How can an antibody grip a helical surface on which greasy side chains sit among charged ones? This site on the Burkholderiaceae flagellar protein FliT mixes leucine, phenylalanine and small alanines with glutamates and arginines, so a binder must cover nonpolar patches without stranding charges. Every structure and outcome here is computed, and none is measured.

Target sequence: MNSPLELFSYYEAIAAVTARMLNAARSDDWNQLFKLQTEYERLIDEIRPIDARVVLDEPGRQTKHDLIRRILDNDAGIRELASPRIARLSALIASDRQTRALHDMYGMKPIRN

Starting antibody Fv: VH: QVQLQESGAELVRPGASVKLSCKASGYTFTYYYINWVKQRPGQGLEWIGNIYPGNGNTNYNQKFKDKATLTVDKSSNTAYIQLSSPTSEDSAVYYCTRGDSAEAYWGQGTTLTVSA VL: DIQLTQSPALMSASPGEKVTMTCSASSSIGRVYWYQQKPRSSPKPWIYLTYLLQSGVPARFSGSGSGTSYSLTISSMEAEDAATYYCQQISSDPYTFGGGTKLELK

A model of the two together, with the target as the first chain:
Amino acid sequence: MNSPLELFSYYEAIAAVTARMLNAARSDDWNQLFKLQTEYERLIDEIRPIDARVVLDEPGRQTKHDLIRRILDNDAGIRELASPRIARLSALIASDRQTRALHDMYGMKPIRN
Amino acid sequence: QVQLQESGAELVRPGASVKLSCKASGYTFTYYYINWVKQRPGQGLEWIGNIYPGNGNTNYNQKFKDKATLTVDKSSNTAYIQLSSPTSEDSAVYYCTRGDSAEAYWGQGTTLTVSA
Amino acid sequence: DIQLTQSPALMSASPGEKVTMTCSASSSIGRVYWYQQKPRSSPKPWIYLTYLLQSGVPARFSGSGSGTSYSLTISSMEAEDAATYYCQQISSDPYTFGGGTKLELK
Repeated sequence: MNSPLELFSYYEAIAAVTARMLNAARSDDWNQLFKLQTEYERLIDEIRPIDARVVLDEPGRQTKHDLIRRILDNDAGIRELASPRIARLSALIASDRQTRALHDMYGMKPIRN
Repeated sequence: QVQLQESGAELVRPGASVKLSCKASGYTFTYYYINWVKQRPGQGLEWIGNIYPGNGNTNYNQKFKDKATLTVDKSSNTAYIQLSSPTSEDSAVYYCTRGDSAEAYWGQGTTLTVSA
Repeated sequence: DIQLTQSPALMSASPGEKVTMTCSASSSIGRVYWYQQKPRSSPKPWIYLTYLLQSGVPARFSGSGSGTSYSLTISSMEAEDAATYYCQQISSDPYTFGGGTKLELK
């Protein structure tokens, strides 16, 4: 049985990967961004069934919200940096699917796509 | 820029409760777990537990549940570990860390010596 | 608890030699994290998510593995690589570290 600690370790890993993706975008290191995108996709796929099984109390739901907010903020920064570089749009399309999955798991509506 | 500054070395007698600190700077303290890790001389690393400063929630390695108490003071951006009834087995370096993944940051460590 | 067993516990390498050390898990995990520690210093994050290098880590380092078997490789040993290396898992409660591999310069 998965625990809240295990669920949050996945959310932390995703938040860390998106922070590294943001740094890669700032540095025009699109090869590194692509490598990180692969791990982002894997982590999202792995967390999805865990998130469905783990029951959180109110403090745990707050922690989950905070972690998802960090992920979404990083994604927004990546999108802003990549928008003038149309040739890298495919990486952002994959990231958008992962971001929507997080919104669906939390029950939030996307503010922007 | 992210920094975790731990308190200075401590020498205590067995049974004399001790509280070590970890002051965080360079980021939003309430949004990241703080972990505590023990390293005995010449030995490996053991995860003690963590705390989420945003709500004070803790997770403990069951091995340390009756030994360590993790707390935070949000007003000073400081995390604490209190060790109850120290013995020579508790003599170690204690590290605080932010995150155990791609964004891990480590304090410099606090040496605790428990001397008869 | 998931036990991580690092092998060898102690090894030596001359400058230019290829170095490989292993981290074996008692049950399947998805990824490991590697730390480098030098005397009187805190552990430094070195490799994350099994194979991604932390910023500033020389390209001669690499990580690989899956399931229960993971490794850290140095393609060509340099003097500054002498250190103790730890692996960690954070896939299961509690988080656990390996016992370390001490790498010495021959």

HC and LC mark the antibody's heavy and light chains, each numbered sequentially. Initially, HC loops lie against target F8, E12, T63 and R70, LC R31 pairs with target E39 and E46, and both chains surround target L5. Each trial is compared with the baseline, the best design so far.

## Trial 1

Q: What does HC Y32N do in CDR-H1?

A: It ranks far worse and is dropped. The tyrosine rests against target R70, whereas asparagine only grazes R70 and E12. HC D100 also ends up near the like-charged target E12. Lost aromatic packing and charge repulsion may both contribute.

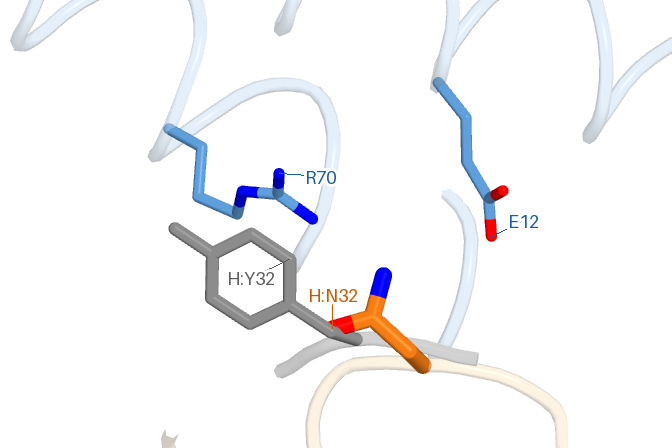
HC Y32N near target E12 and R70, with old side chains gray, new ones orange and target residues blue. Throughout, dashed lines are the polar contacts of just the one model drawn; the description keeps to bonds found in a majority of the models.

## Trial 2

Q: How does HC Y33A + HC S101A + LC I90L fare?

A: It ranks better and becomes the baseline. HC A33 gives up the tyrosine's packing against target F8, E12 and T63. HC Y52 moves in on F8 and E12, trading its hydrogen bond to target D66 for one to E12. HC A101 has no steady contact, and LC L90 keeps the backbone bond to target S9. Making room for HC Y52 may help, but no mutation is isolated.

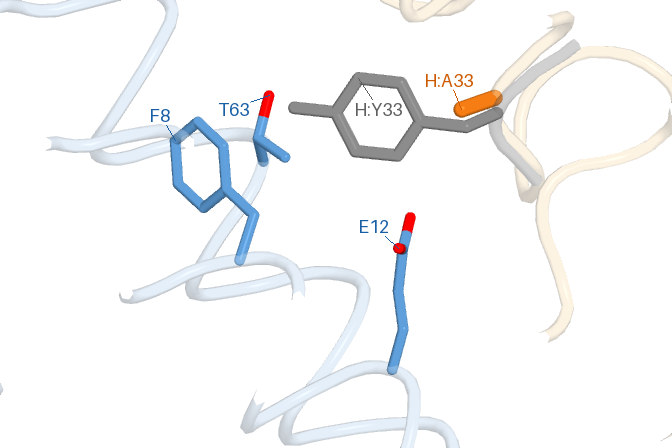
HC Y33A beside target F8, E12 and T63.

## Trial 3

Q: What comes of HC G99K + HC D100S in CDR-H3?

A: The pair ranks far worse and is discarded. HC S100 loses the aspartate's faint contact with target A16 and R70, while HC K99 only brushes the target. The pose shifts, separating HC W47 from target L5 and HC Y52 from target E12. Making the loop more positive may unsettle its placement.

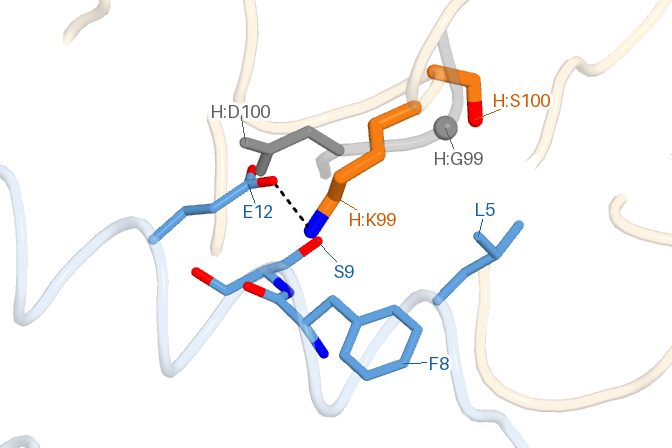
HC G99K + HC D100S near target L5, F8, S9 and E12, with the old binder overlaid on the new pose.

## Trial 4

Q: And HC D100P + HC A102G + LC Q54R?

A: Far worse is how this ranks, so the baseline stays. In a different pose, HC P100 meets target F8, E12 and L67. The HC 102 backbone bonds to target S9 instead of R20, and LC R54 loses the glutamine's bond to R20. Proline and glycine may reshape the loop, and the arginines may repel.

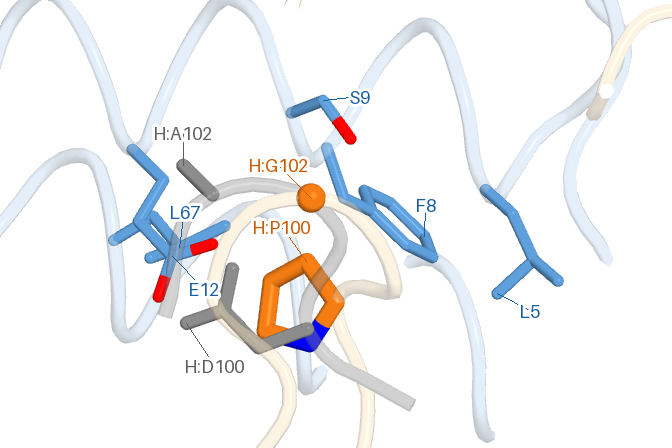
HC D100P + HC A102G near target F8, S9, E12 and L67, with the old binder overlaid on the new pose.

## Trial 5

Q: Where does LC Y33D + LC S92K + LC D93N land?

A: It ranks worse and is set aside. LC D33 loses a light touch on target A13, LC K92 merely skims target E6, and LC N93 still covers target L5. Elsewhere, the LC R31 salt bridge to target E46 and the LC Q54 bond to target R20 disappear, which may explain the drop.

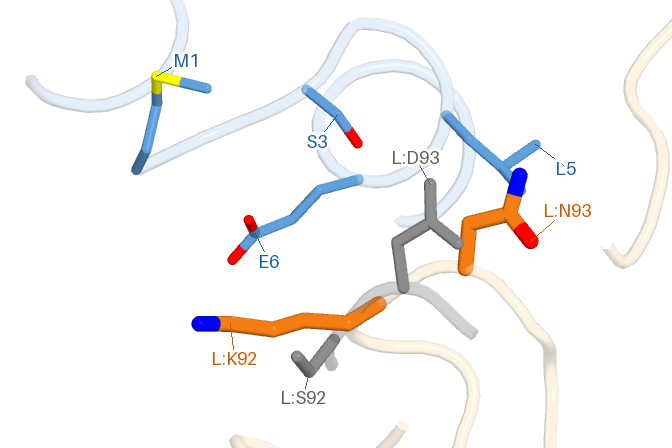
LC S92K + LC D93N near target M1, S3, L5 and E6.

## Trial 6

Q: What does HC G99K do alone?

A: It ranks about the same and is not kept. Like glycine, the lysine scarcely reaches target E12, though HC D100 gains a salt bridge to target R70. This points to HC D100S, alone or with the lysine, as the problem in trial 3.

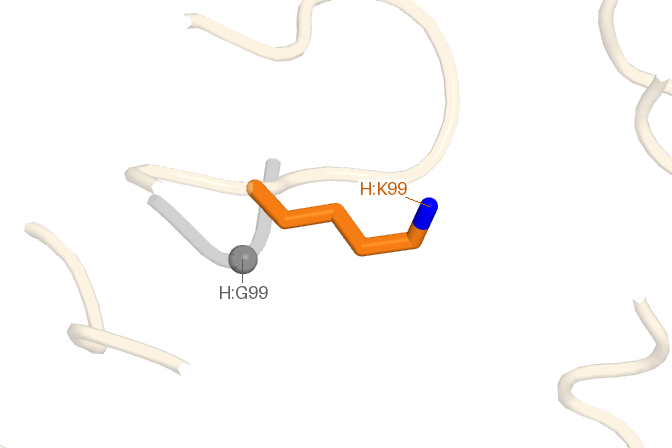
HC G99K, with no target residue close enough to draw.

## Trial 7

Q: What about HC G99K + LC Y95P?

A: This ranks better, and both mutations join the baseline. In CDR-L3, LC P95 keeps the tyrosine's contact with target L5 but releases S9, while HC K99 stays peripheral. The pose shifts: HC Y32 now lies against target E12 and hydrogen-bonds to R70, and the HC A33 backbone bonds to E12 as HC Y52 lets go. Since the lysine alone is neutral, the compact proline or the combination probably permits this fit.

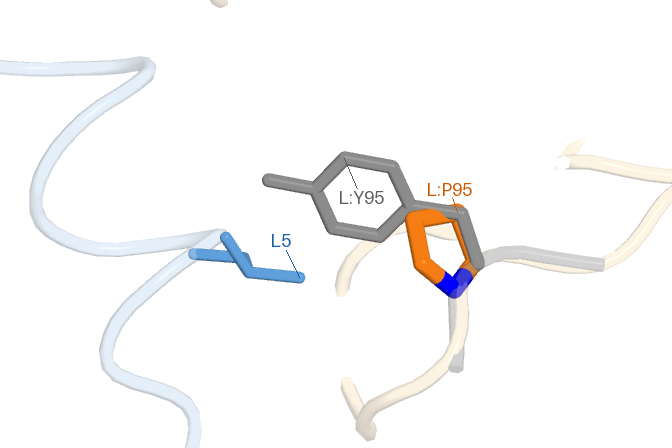
LC Y95P beside target L5, with the old binder overlaid on the new pose.

## Trial 8

Q: How does HC A102P + LC L90S + LC D93S compare?

A: It ranks worse and goes no further. HC P102 gains contact with target A19, R20 and N23, and LC S90 remains marginal. LC S93 swaps the aspartate's hydrogen bond to target S3 for a backbone bond to E6. The pose shifts, and HC Y32 and A33 lose their hold on target E12, perhaps outweighing the gains.

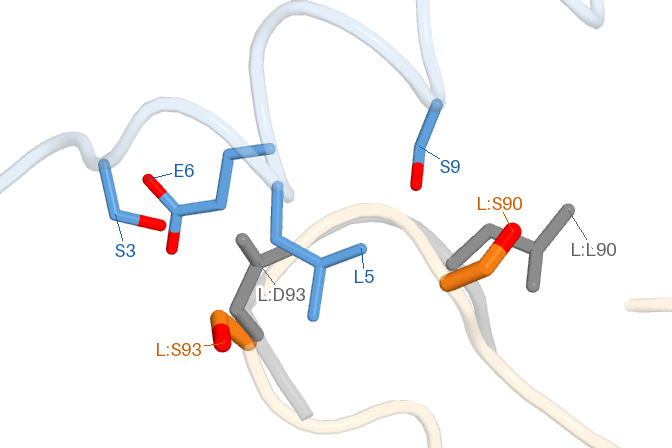
LC L90S + LC D93S near target S3, L5, E6 and S9, with the old binder overlaid on the new pose.

## Trial 9

Q: What follows from LC S28T + LC S91D + LC P95S?

A: The variant ranks far worse and is dropped. It has no reliable predicted placement, so new contacts cannot be read. In the baseline, LC S28 is near target M1, LC S91 near target E6, and LC P95 against target L5. An acid beside E6, or a polar serine replacing the proline, could be responsible.

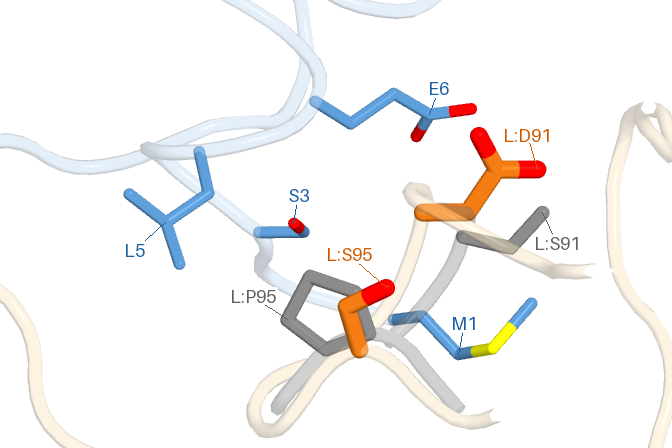
LC S91D + LC P95S near target M1, S3, L5 and E6, with the variant overlaid on the earlier pose.

## Trial 10

Q: What happens with HC D100F?

A: This mutation ranks far worse and is rejected. The aspartate nestles against target S9, E12 and A13, while phenylalanine hardly reaches E12. Backbone bonds from HC Y31 to target R70 and HC A33 to target E12 also vanish. With serine and proline appearing in poor variants too, aspartate's particular shape and charge may organize this loop.

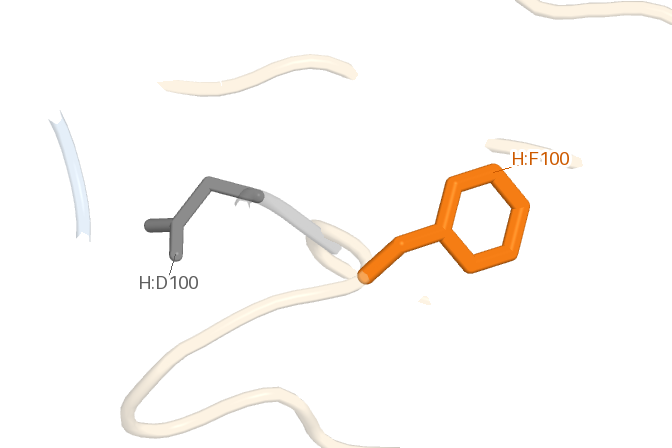
HC D100F, with the old binder overlaid on the new pose and no target residue close enough to draw.

## Trial 11

Q: How about HC A102V + HC E103Q + LC S92T?

A: The ranking is about level, so the baseline stands. HC V102 adds packing against target A13, E39 and L43, but neutral HC Q103 forfeits the salt bridge to target R20. LC T92 stays at the fringe. Gain and loss may cancel, or neither may matter much.

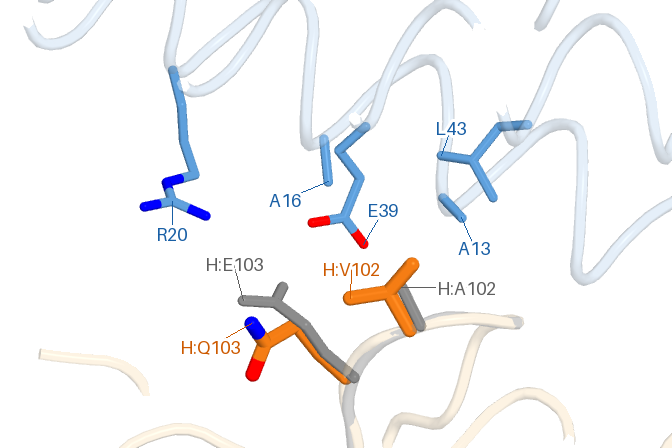
HC A102V + HC E103Q near target A13, A16, R20, E39 and L43.

## Trial 12

Q: What does HC Y31W do in CDR-H1?

A: It ranks much the same and is not adopted. Tryptophan, like tyrosine, leans on target R70 and bonds to it through the backbone. The larger ring apparently adds nothing useful.

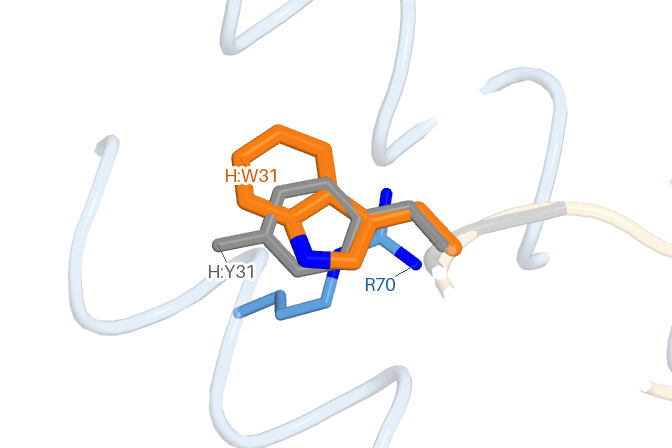
HC Y31W beside target R70.

## Trial 13

Q: Where does HC D100I + LC S91M + LC S92Y leave the design?

A: It ranks far worse and is discarded. The prediction settles on no trustworthy arrangement. Isoleucine replaces the aspartate that sits against target S9, E12 and A13, and bulkier residues replace LC serines near target M1 and S3. Trial 10 makes the HC mutation a suspect, though it is not isolated here.

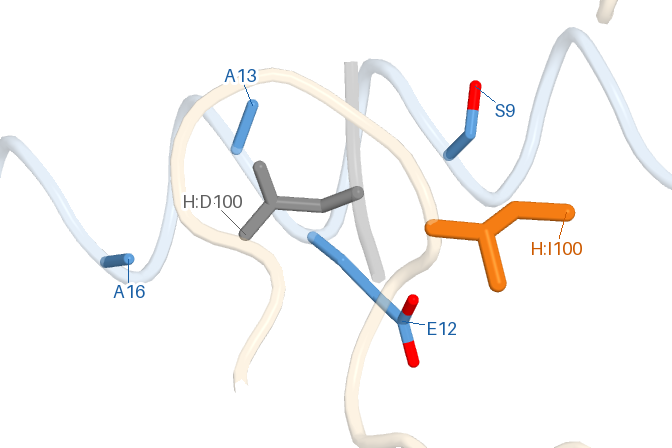
HC D100I near target S9, E12, A13 and A16, with the variant overlaid on the earlier pose.

## Trial 14

Q: What results from HC N57D + LC L52Q + LC D93G?

A: The set ranks worse, leaving the baseline unchanged. In CDR-H2, HC D57 loses the asparagine's hydrogen bonds to target T63 and the P59 backbone. Aspartate cannot donate to a backbone carbonyl as an amide can. LC G93 loosens contact with target S3 and L5, while LC Q52 still meets target R42. New bonds from LC S91 to target S3 and E6 apparently do not compensate.

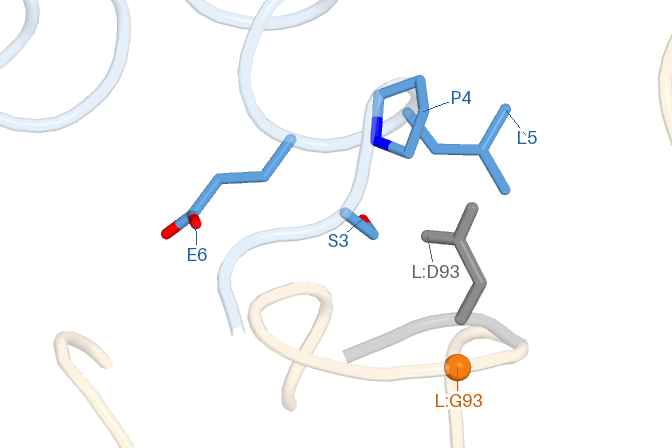
LC D93G near target S3, P4, L5 and E6.

## Trial 15

Q: How does HC Y31Q + HC Y32V + LC S92Y turn out?

A: It ranks worse and is not retained. HC Q31 preserves the contacts with target R70, and LC Y92 gains one with target M1. HC V32, however, loses the tyrosine's packing against target E12 and A16 and its bond to R70. Together with trial 1, this suggests the aromatic side chain matters.

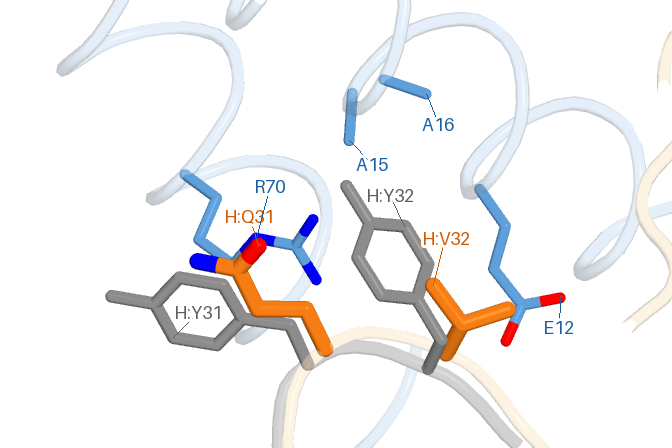
HC Y31Q + HC Y32V near target E12, A15, A16 and R70.

## Trial 16

Q: What is the effect of HC A102M + LC S91T?

A: The rank hardly moves, and neither is kept. HC M102 reaches target E39, while LC T91 remains as marginal as serine. LC Y48 loses contact with E39, and HC Y32 its bond to target R70. As in trial 11, extra bulk at HC 102 brings no evident net gain.

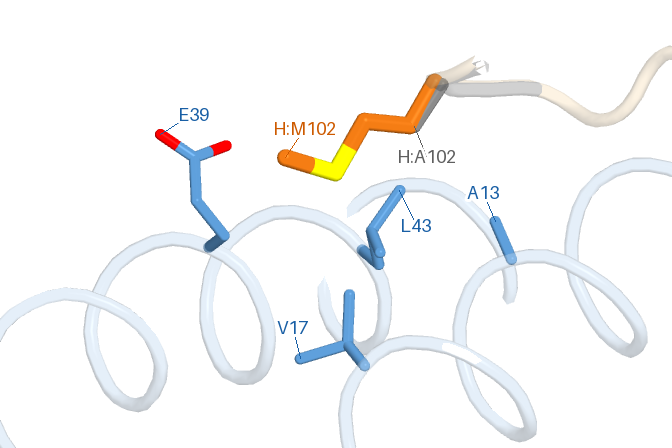
HC A102M near target A13, V17, E39 and L43.

## Trial 17

Q: And LC S28D + LC Y51F?

A: This pair ranks about even, so the baseline holds. LC 28 only skirts target M1 either way, and removing the LC 51 hydroxyl ends a faint contact with target R42. Both positions seem too peripheral for these changes to matter.

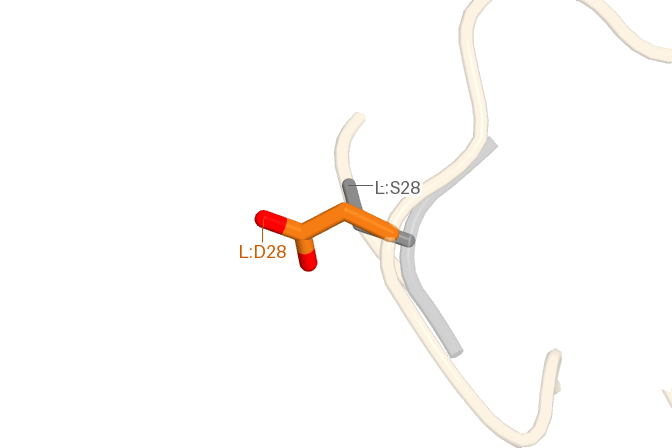
LC S28D, with no target residue close enough to draw.

## Trial 18

Q: What does HC Y31V do?

A: It ranks better and is carried forward. Valine still rests against target R70, though the backbone bond goes. Neighboring HC Y32 exchanges its R70 bond for one to the target A16 backbone and adds packing against A15, while HC Y52 regains its bond to target E12. Given that tryptophan changes little, a small branched residue may let the neighboring ring settle closer to the helix.

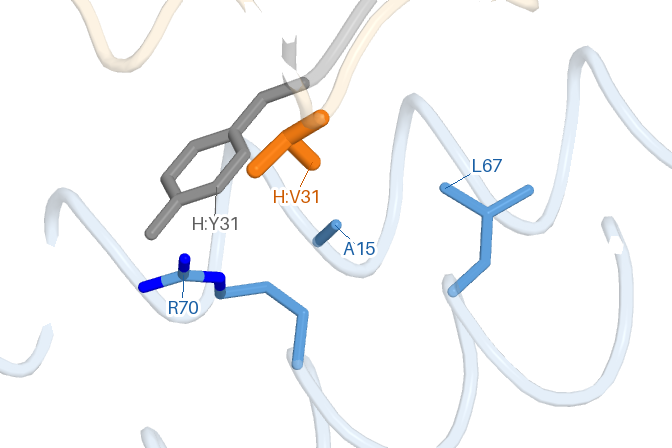
HC Y31V near target A15, L67 and R70.

## What this target wants

The overall best design carries HC Y31V + HC Y33A + HC G99K + HC S101A + LC I90L + LC Y95P. It ranks far better than the start, with a confidently predicted interface.

Final sequences: VH: QVQLQESGAELVRPGASVKLSCKASGYTFTVYAINWVKQRPGQGLEWIGNIYPGNGNTNYNQKFKDKATLTVDKSSNTAYIQLSSPTSEDSAVYYCTRKDAAEAYWGQGTTLTVSA VL: DIQLTQSPALMSASPGEKVTMTCSASSSIGRVYWYQQKPRSSPKPWIYLTYLLQSGVPARFSGSGSGTSYSLTISSMEAEDAATYYCQQLSSDPPTFGGGTKLELK

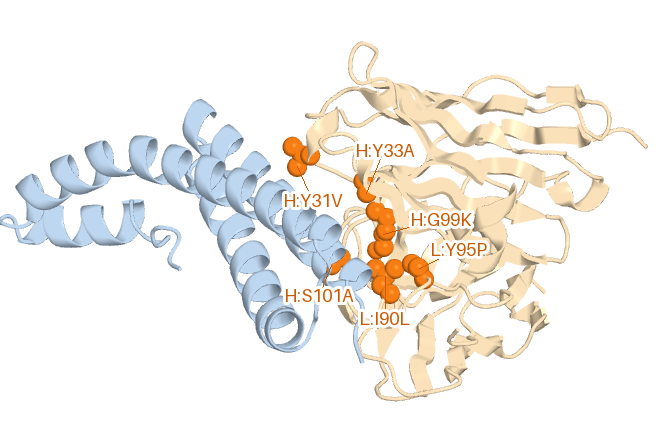
The final complex, with the target pale blue, the binder pale orange and side chains that differ from the start as orange spheres.

The predictions favor surrounding target E12 with tyrosines at HC 32 and 52, the backbone of a small HC A33, and aspartate at HC 100. Beside them, compact HC V31 suits target R70, and the HC A101 backbone bonds to target S9. Target L5 is covered by HC W47, HC N59, LC D93 and LC P95, while asparagines at HC 55 and 57 hydrogen-bond to target T63. At the edges, LC R31 pairs with target E46 and HC E103 with target R20, although the latter bridge may be dispensable.

Above all, the predictions argue against replacing HC Y32 or D100. Mutations at LC D93 and HC N57 also warrant caution, though they appear only in combinations. Extra bulk at HC 31 or 102 offers no predicted advantage. The favored designs instead carry smaller residues at HC 31, HC 33 and LC 95, which appear to leave room for their neighbors to fit the helices.